Design review: a nanobody against a DUF1830 domain-containing protein from Gloeothece

Target sequence: MTQIFSPPGTDTSQQILCCYCNDTEQTIIARITNLNQRDCERVIFPKECFFFNVPPDAKLEIYRQSIIGVIEDVIPCVELQTS

Starting nanobody sequence: QVKLEESGGGLVQAGGSLRLSCAASERISDDELYAWFRQAPGAEREFVAVINWRTGNTYYADSVKGRFTISRDNAKVTVYLQMNNLKREDTAVYFCAVAVDGISSSRPEDWDYWGQGTQVTVSS

A model of the two together, with the target as the first chain:
């Protein structure tokens, strides 16, 4: 994992817990944008779930293969917020 | 380094309840994720539940939704798994895990620290 560890005392009061589950049969690539330090990118295998704490203004980019090429989806992370 | 210690496992009849505890030696930050995983004999370790420490928000594997509840106690730096209506297929070693940067997945390989596990056995 290449993520920067959040040090003690970092203000995370605005973070939300998100979950994205890959319900497809293909491996996808997920990328979180609008992070303060750097973007986070993960491979999500079929039927597996990705959990992430992010600011509410963050976005999740999903890249998957199709017959017509690579398709990108952009999802506001607030739509992936857990209960 | 965070050390995790699970407790509360044991033998219980089907339909019964158990509560597991995972005591953490320290807290790195409020944005940590804590999870429970389980491993039945001959199976791979599978995701059960996750909780965000700061908010208390949770997510559950489909197989345990409605029966299991993950929670935490700030004062004791402890995560719990309340298991109700236990079934034979719930028999496994239960492991606690933490992801200190608040990003992880249902894959066991994506978690930073693990406990040694506690055995739960559900009998008929």
């Amino acid at each position: 994992m290449t993520q920067i560890f959040s040090p003690p005392g970092t203000d995370t009061s605005q973070q939300i817990l998100c979950c994205y589950c890959n319900d497809t049969e293909q491996t996808i690539i997920a990328r979180i944008t609008n992070l303060n330090q750097r973007d986070c990118e993960r491979v999500i295998f079929p039927k597996e779930c990705f959990f992430f704490n992010v600011p509410p203004d963050a976005k999740l980019e999903i890249y998957r293969q199709s017959i017509i090429g690579v398709i990108e989806d952009v999802i506001p992370c607030v739509e992936l917020q857990t209960s | 380094q965070v050390k995790l210690e699970e407790s509360g496992g044991g033998l219980v009849q089907a339909g019964g309840s158990l509560r597991l505890s995972c005591a953490a030696s320290e807290r790195i930050s409020d944005d940590e994720l804590y999870a429970w995983f389980r491993q039945a004999p001959g199976a791979e370790r599978e995701f059960v539940a996750v909780i965000n420490w700061r908010t208390g928000n949770t997510y559950y594997a489909d197989s345990v939704k409605g029966r299991f509840t993950i929670s935490r106690d700030n004062a004791k730096v402890t995560v719990y798994l309340q298991m109700n209506n236990l079934k034979r297929e719930d028999t496994a070693v239960y492991f606690c895990a933490v992801a200190v940067d608040g990003i992880s997945s249902s894959r066991p390989e994506d978690w930073d620290y693990w406990g040694q596990g506690t055995q739960v056995t559900v009998s008929s």

The site centres on the target's strand from Glu48 to Asn53, with Leu17, Cys19, Cys40, Arg42 and the loop residues Phe45, Thr82 and Ser83 around it. The binder's CDR3 runs along that strand, its Gly102, Ser104 and Ser106 making backbone hydrogen bonds with target Asn53, Phe51 and Cys49 respectively. Binder Phe47, Val50, Tyr59 and Trp111 gather around target Phe51, while CDR1 and CDR2 reach Leu17 and Asn53. Residues are numbered sequentially along each chain, not by an antibody scheme.

Every structure and every verdict on binding here comes from computation, not experiment. Each variant is made from, and compared with, the baseline, meaning the best design so far.

1. Asp31 to Gln and Asn57 to Leu together weaken the modelled interaction. In the baseline, binder Asp31 makes a backbone hydrogen bond to target Asn53, while binder Asn57 rests against target Leu17 and hydrogen-bonds to the backbone of Ser83. Leucine's side chain cannot make that bond, which may matter, but the variant has no reliable pose and neither edit is isolated. Both are dropped.

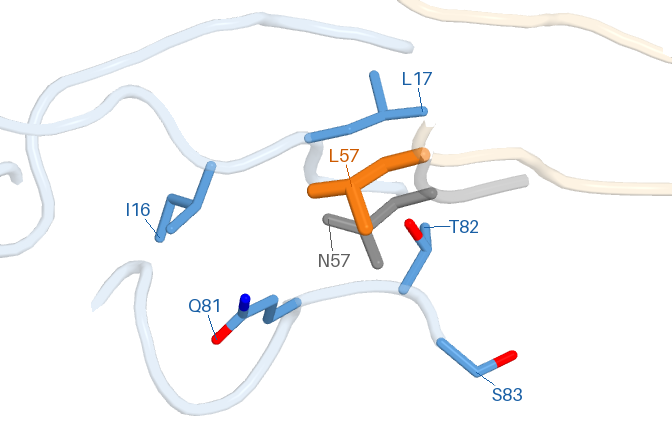
Asn57 to Leu near target Leu17, Thr82 and Ser83, with the old side chain gray, the new one orange and the target's residues blue. Here and below, any dashes link polar atoms that lie close in one sampled model; the discussion ignores those that don't recur across predictions.

2. With Tyr59 to Arg and Asp101 to Glu, the modelled interaction gets weaker. Binder Tyr59 lies against target Cys19, Phe51 and Thr82, whereas binder Asp101 only grazes target Gln3 and Ile4. Exchanging a ring for a flexible, charged side chain on that largely nonpolar patch is the likelier cause, although the variant cannot be placed with confidence. The baseline stands.

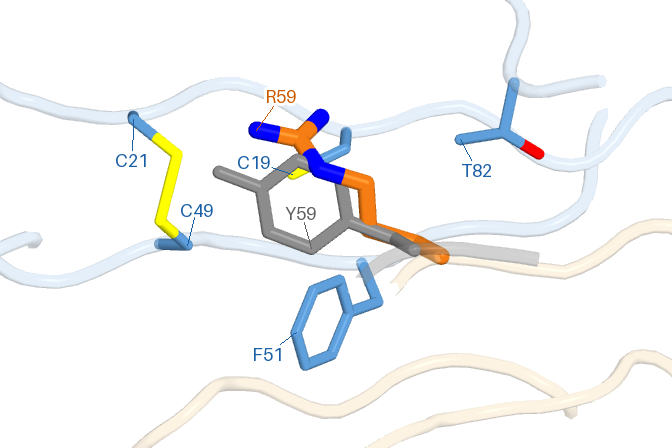
Tyr59 to Arg, with target Cys19, Phe51 and Thr82.

3. Ser104 to Trp makes the modelled interaction much weaker. Binder Ser104 pairs its backbone with that of target Phe51, in the middle of the CDR3 contact. With tryptophan, no dependable pose emerges. The large indole ring probably lacks room where the two backbones come so close, and serine stays.

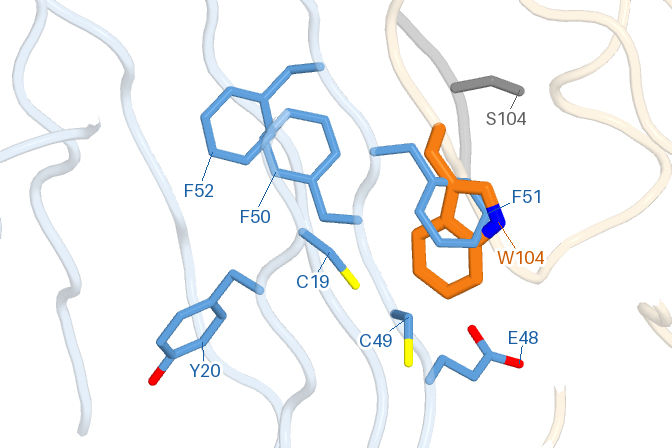
Ser104 to Trp laid onto the earlier design's pose, with target Cys49, Phe50, Phe51 and Phe52.

4. Leu33 to Pro, combined with Thr58 to Val, leaves the modelled interaction far weaker. Binder Leu33 makes a nonpolar contact with target Leu17, and binder Thr58 just brushes target Leu17, Thr82 and Ser83. Proline removes a backbone NH and restricts the chain, so it could distort CDR1. That remains a guess, given the paired edits and an uncertain pose, and neither edit is kept.

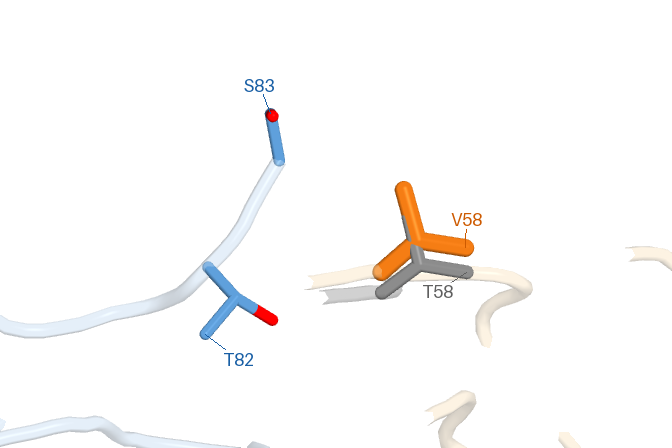
Thr58 to Val, with target Thr82 and Ser83.

5. Ser104 to Tyr and Arg107 to Gly sharply weaken the modelled interaction. The first edit again puts a ring where the binder's backbone meets target Phe51. The second removes a side chain that lies along target Phe45 and forms a salt bridge with Glu48. Either could explain why the binder finds no convincing placement, and both are discarded.

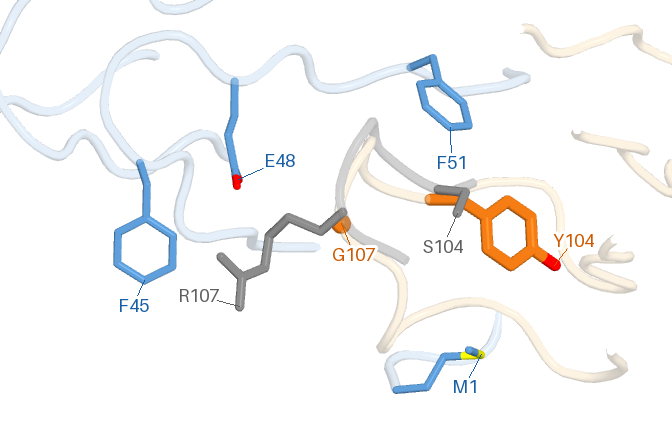
Ser104 to Tyr and Arg107 to Gly, with target Phe45, Glu48 and Phe51.

6. After Ser106 to Gly, the modelled interaction is much weaker. Binder Ser106 holds target Cys49 through both backbone pairing and a side-chain hydrogen bond to its backbone. Glycine could still pair, but it has no hydroxyl and makes the loop more flexible. The model no longer settles on a pose, suggesting that this small side chain helps anchor CDR3. The edit is dropped.

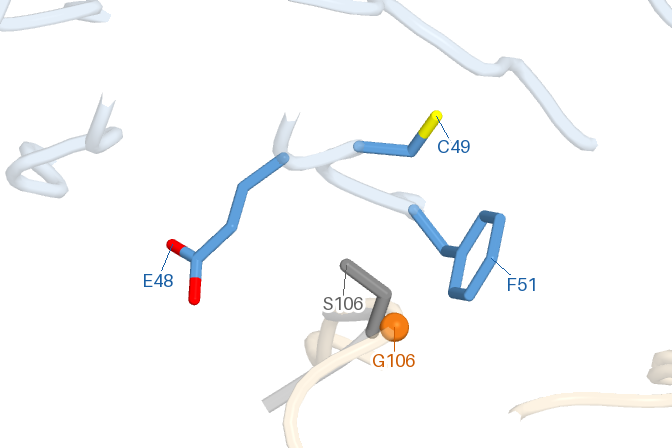
Ser106 to Gly, with target Glu48, Cys49 and Phe51.

7. Arg54 to Leu strengthens the modelled interaction. Binder Arg54, in CDR2, only skims target Thr12, and leucine touches Thr12 and Ser13 just as lightly. Elsewhere, binder Leu33 gains a contact with target Asn53. These small changes do not clearly explain the gain, though shedding a long, charged side chain with no partner may help the loops settle. This variant becomes the baseline.

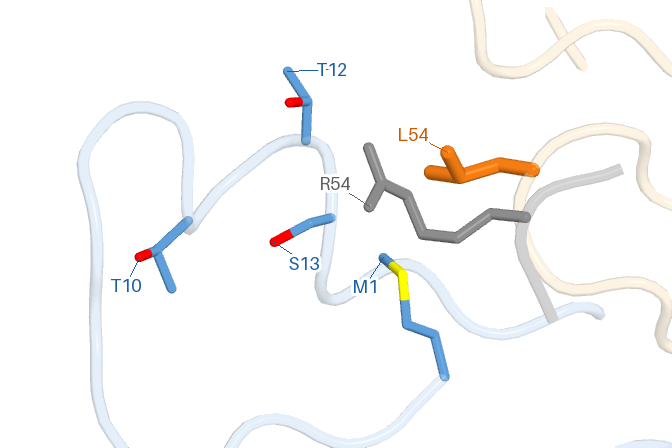
Arg54 to Leu, with target Thr10, Thr12 and Ser13.

8. Tyr59 to Phe with Ser105 to Asp gives a weaker modelled interaction. Binder Phe59 keeps tyrosine's contacts with target Cys19, Phe51 and Thr82. Binder Asp105 gains a salt bridge with target Arg42, where serine had only grazed Cys49, Phe50 and Phe51. However, binder Leu33 loses its contacts with target Leu17 and Asn53, so the binder may have shifted at a cost the new charge pair cannot repay. Neither edit is carried forward.

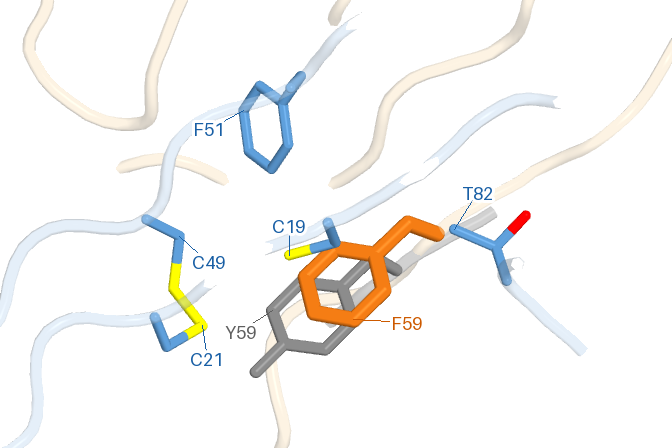
Tyr59 to Phe, with target Cys19, Phe51 and Thr82.

9. Leu33 to Glu and Tyr59 to Gln weaken the modelled interaction greatly. In the baseline, binder Leu33 meets target Leu17, Phe51 and Asn53, and binder Tyr59 covers target Cys19, Phe51 and Thr82. Both edits bring polar groups to a mostly hydrophobic surface, where shedding their water would plausibly be costly. No trustworthy pose remains to show which matters more, and the baseline is unchanged.

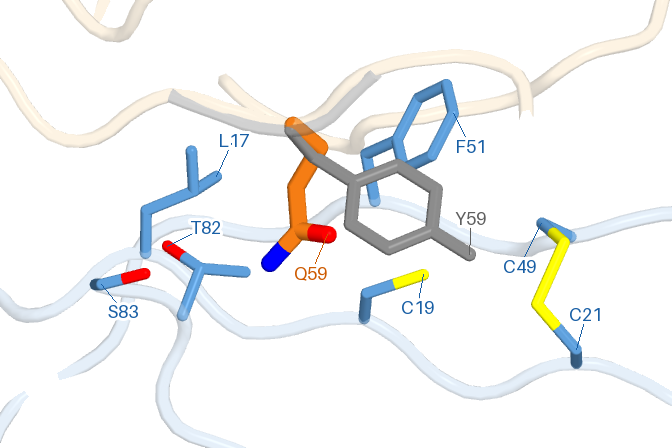
Tyr59 to Gln laid onto the earlier design's pose, with target Cys19, Phe51 and Thr82.

10. With Ser105 to Ala and Ser106 to Pro, the modelled interaction becomes far weaker. Binder Ser105 has only glancing contacts, but binder Ser106 hydrogen-bonds to target Cys49 and touches Phe51. Proline has neither a hydroxyl nor a backbone NH to offer that strand, making it the likelier cause, though it is not tested alone. The pose is unresolved, and both serines stay.

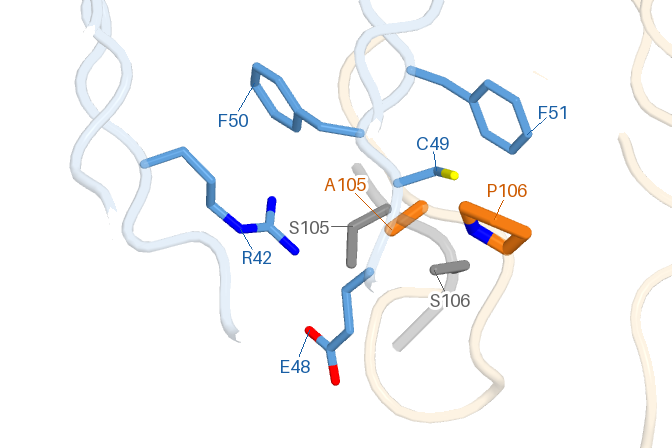
Ser105 to Ala and Ser106 to Pro, with target Cys49, Phe50 and Phe51.

11. Leu54 to Val and Asp110 to Trp leave the modelled interaction about the same. Binder Val54 gives up leucine's faint contact with target Thr12 and Ser13. Binder Trp110 trades aspartate's salt bridge with target Arg42 for packing against Arg42 and Phe50, while binder Leu33 loses touch with target Asn53. The gains and losses may simply cancel, so the baseline is retained.

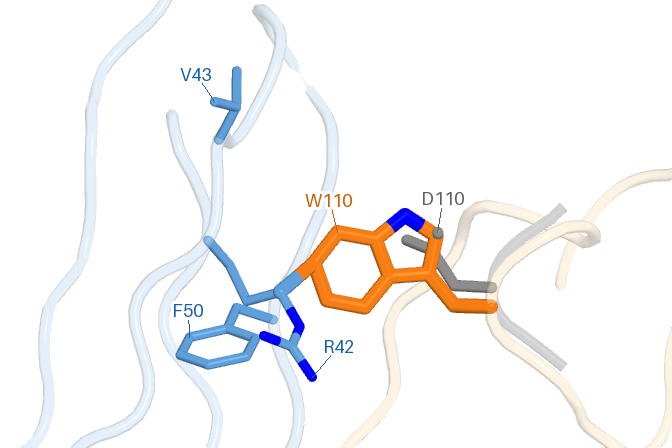
Asp110 to Trp, with target Arg42, Val43 and Phe50.

12. Ile103 to Gly weakens the modelled interaction. Binder Ile103 sits against target Cys40 and Phe50, whereas glycine only brushes Phe51. Binder Gly102 gains a backbone hydrogen bond to target Asn53, but binder Leu33 loses its contacts with target Phe51 and Asn53. Isoleucine's hydrophobic bulk appears to be useful in itself and may also help position the neighbouring loop. It stays.

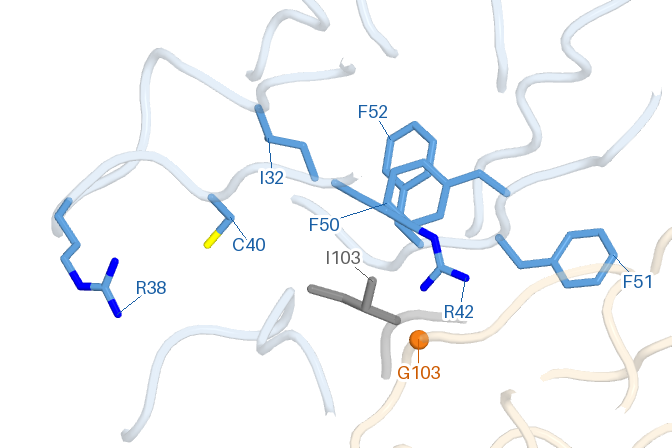
Ile103 to Gly, with target Cys40, Phe50 and Phe51.

13. Leu33 to Gln plus Ser106 to Lys produces a much weaker modelled interaction. Glutamine puts a polar amide where leucine meets target Leu17, Phe51 and Asn53. Lysine replaces the short hydroxyl that bonds to target Cys49 with a long, charged chain, and having target Glu48 nearby does not rescue the variant. With no credible pose, the two effects cannot be separated. Both edits are set aside.

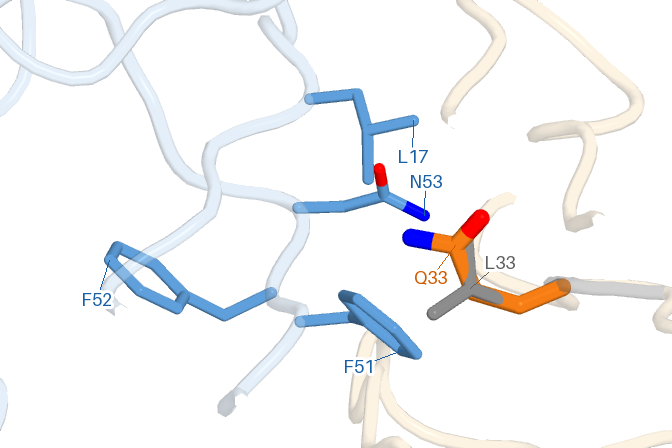
Leu33 to Gln laid onto the earlier design's pose, with target Leu17, Phe51 and Asn53.

14. Asp31 to Ser and Ser104 to Asn make the modelled interaction far weaker. Both binder positions bond through their backbones, 31 to target Asn53 and 104 to target Phe51. Those bonds remain chemically possible, yet the binder's placement becomes uncertain. Asparagine may already be too large at 104, in line with tryptophan and tyrosine, although Ser31 could contribute. The baseline holds.

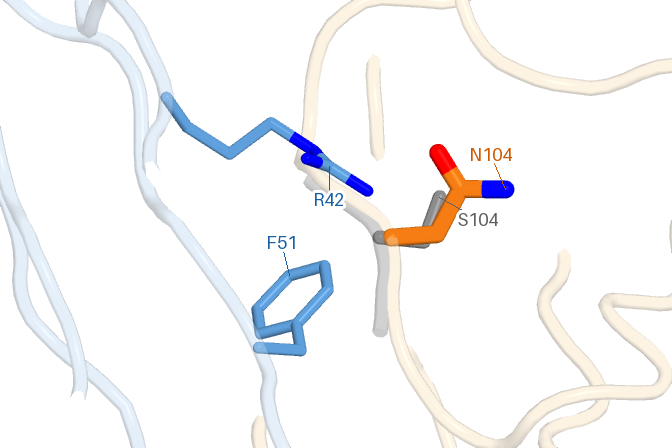
Ser104 to Asn, with target Arg42 and Phe51.

15. With Leu33 to Ile and Ser106 to Thr, the modelled interaction gets stronger. Binder Thr106 keeps serine's hydrogen bonds to target Cys49 and its contact with Phe51, while adding packing against Cys49 and a hydrogen bond to Glu48. Binder Ile33 touches target Leu17 and Phe51 more lightly than leucine does, and binder Arg107 loses its salt bridge with target Glu48. The contacts point toward threonine, which retains a hydroxyl and adds a methyl group, but neither edit is isolated. Both enter the baseline.

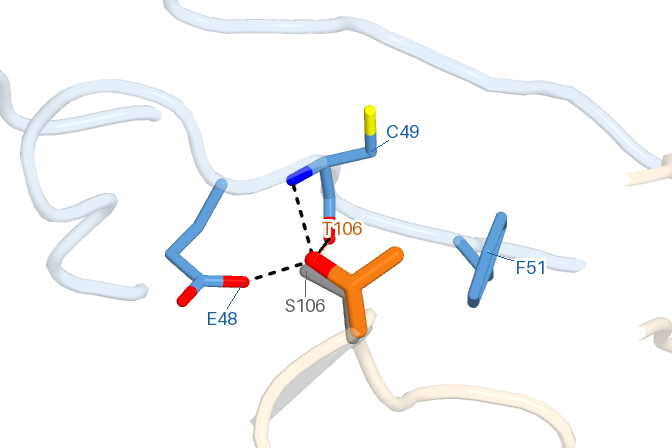
Ser106 to Thr, with target Glu48, Cys49 and Phe51.

16. Asp31 to Asn and Thr55 to Gly together strengthen the modelled interaction. Binder Asn31 keeps the backbone bond to target Asn53 and adds a hydrogen bond to Gln15, a partner suited to an amide that can both donate and accept. Binder Gly55 loses threonine's slight contact with target Gln15, perhaps making room. Binder Ile33 and Asn52 gain packing against target Asn53, while binder Asn57 loses its bond to the backbone of target Ser83. The credit belongs to the pair, and both edits are carried forward.

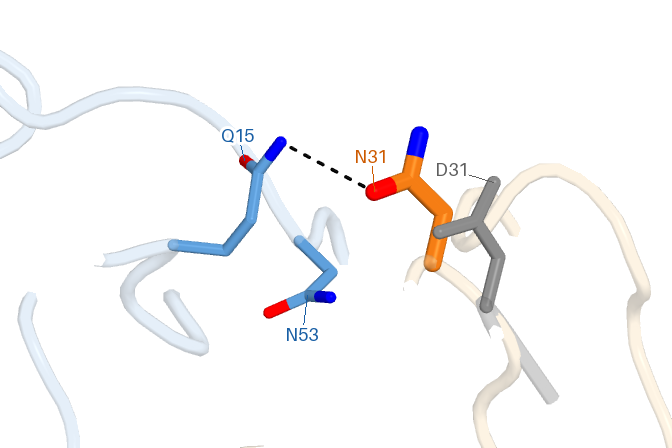
Asp31 to Asn, with target Gln15 and Asn53.

17. Thr106 to His yields a weaker modelled interaction. Binder His106 preserves the backbone pairing with target Cys49 and the packing against Cys49 and Phe51, but loses threonine's side-chain hydrogen bonds to Glu48 and the Cys49 backbone. Binder Arg107 regains its salt bridge with target Glu48, which is not enough to compensate. A short, well-placed hydroxyl seems to matter more here, and threonine stays.

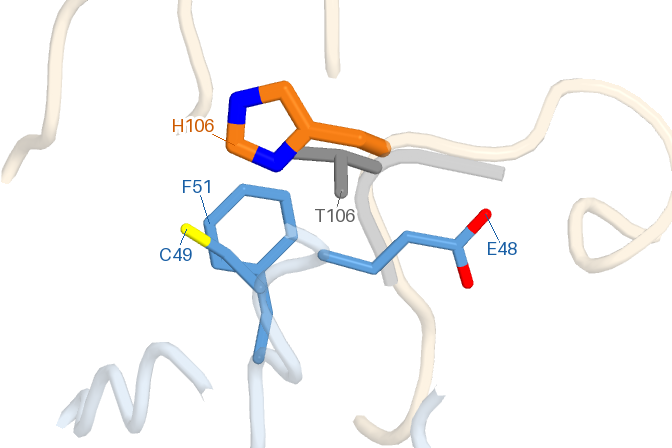
Thr106 to His, with target Glu48, Cys49 and Phe51.

The best design overall is variant 16, which carries Asp31 to Asn, Leu33 to Ile, Arg54 to Leu, Thr55 to Gly and Ser106 to Thr. Its modelled interaction is much stronger than the starting design's, and its interface is predicted with confidence.

Final sequence: QVKLEESGGGLVQAGGSLRLSCAASERISDNEIYAWFRQAPGAEREFVAVINWLGGNTYYADSVKGRFTISRDNAKVTVYLQMNNLKREDTAVYFCAVAVDGISSTRPEDWDYWGQGTQVTVSS

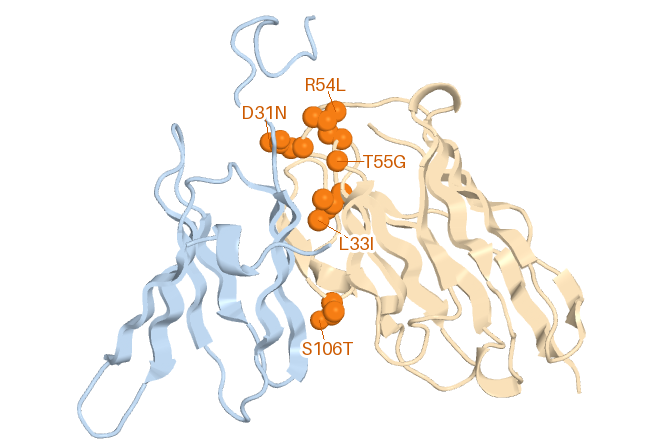
The whole final complex, with the target pale blue, the binder pale orange and the side chains that differ from the start as orange spheres.

The predictions favor a binder whose CDR3 pairs with the target's strand at Cys49, Phe51 and Asn53. Along that stretch of the binder, they favor hydrophobic bulk at 103 against target Cys40 and Phe50, a small serine at 104, and a short hydroxyl side chain at 106, with threonine reaching both target Cys49 and Glu48. Binder Gly102 completes the pairing, though it is never varied.

Around target Phe51, the best model keeps binder Phe47, Val50 and Trp111, also unvaried, along with Tyr59. On the evidence of paired edits, the predictions lean toward an aliphatic residue at binder position 33 and toward Asn31 with Gly55 near target Gln15. At binder position 54, they prefer leucine to arginine.

They argue against enlarging binder position 104, stripping the side chain from 103 or removing the hydroxyl at 106. Less certainly, they disfavor proline at 33 or 106 and charged or amide side chains at 33 or 59. Salt bridges to target Arg42 or Glu48 are a poor guide on their own, since the variants that gain one have a weaker modelled interaction.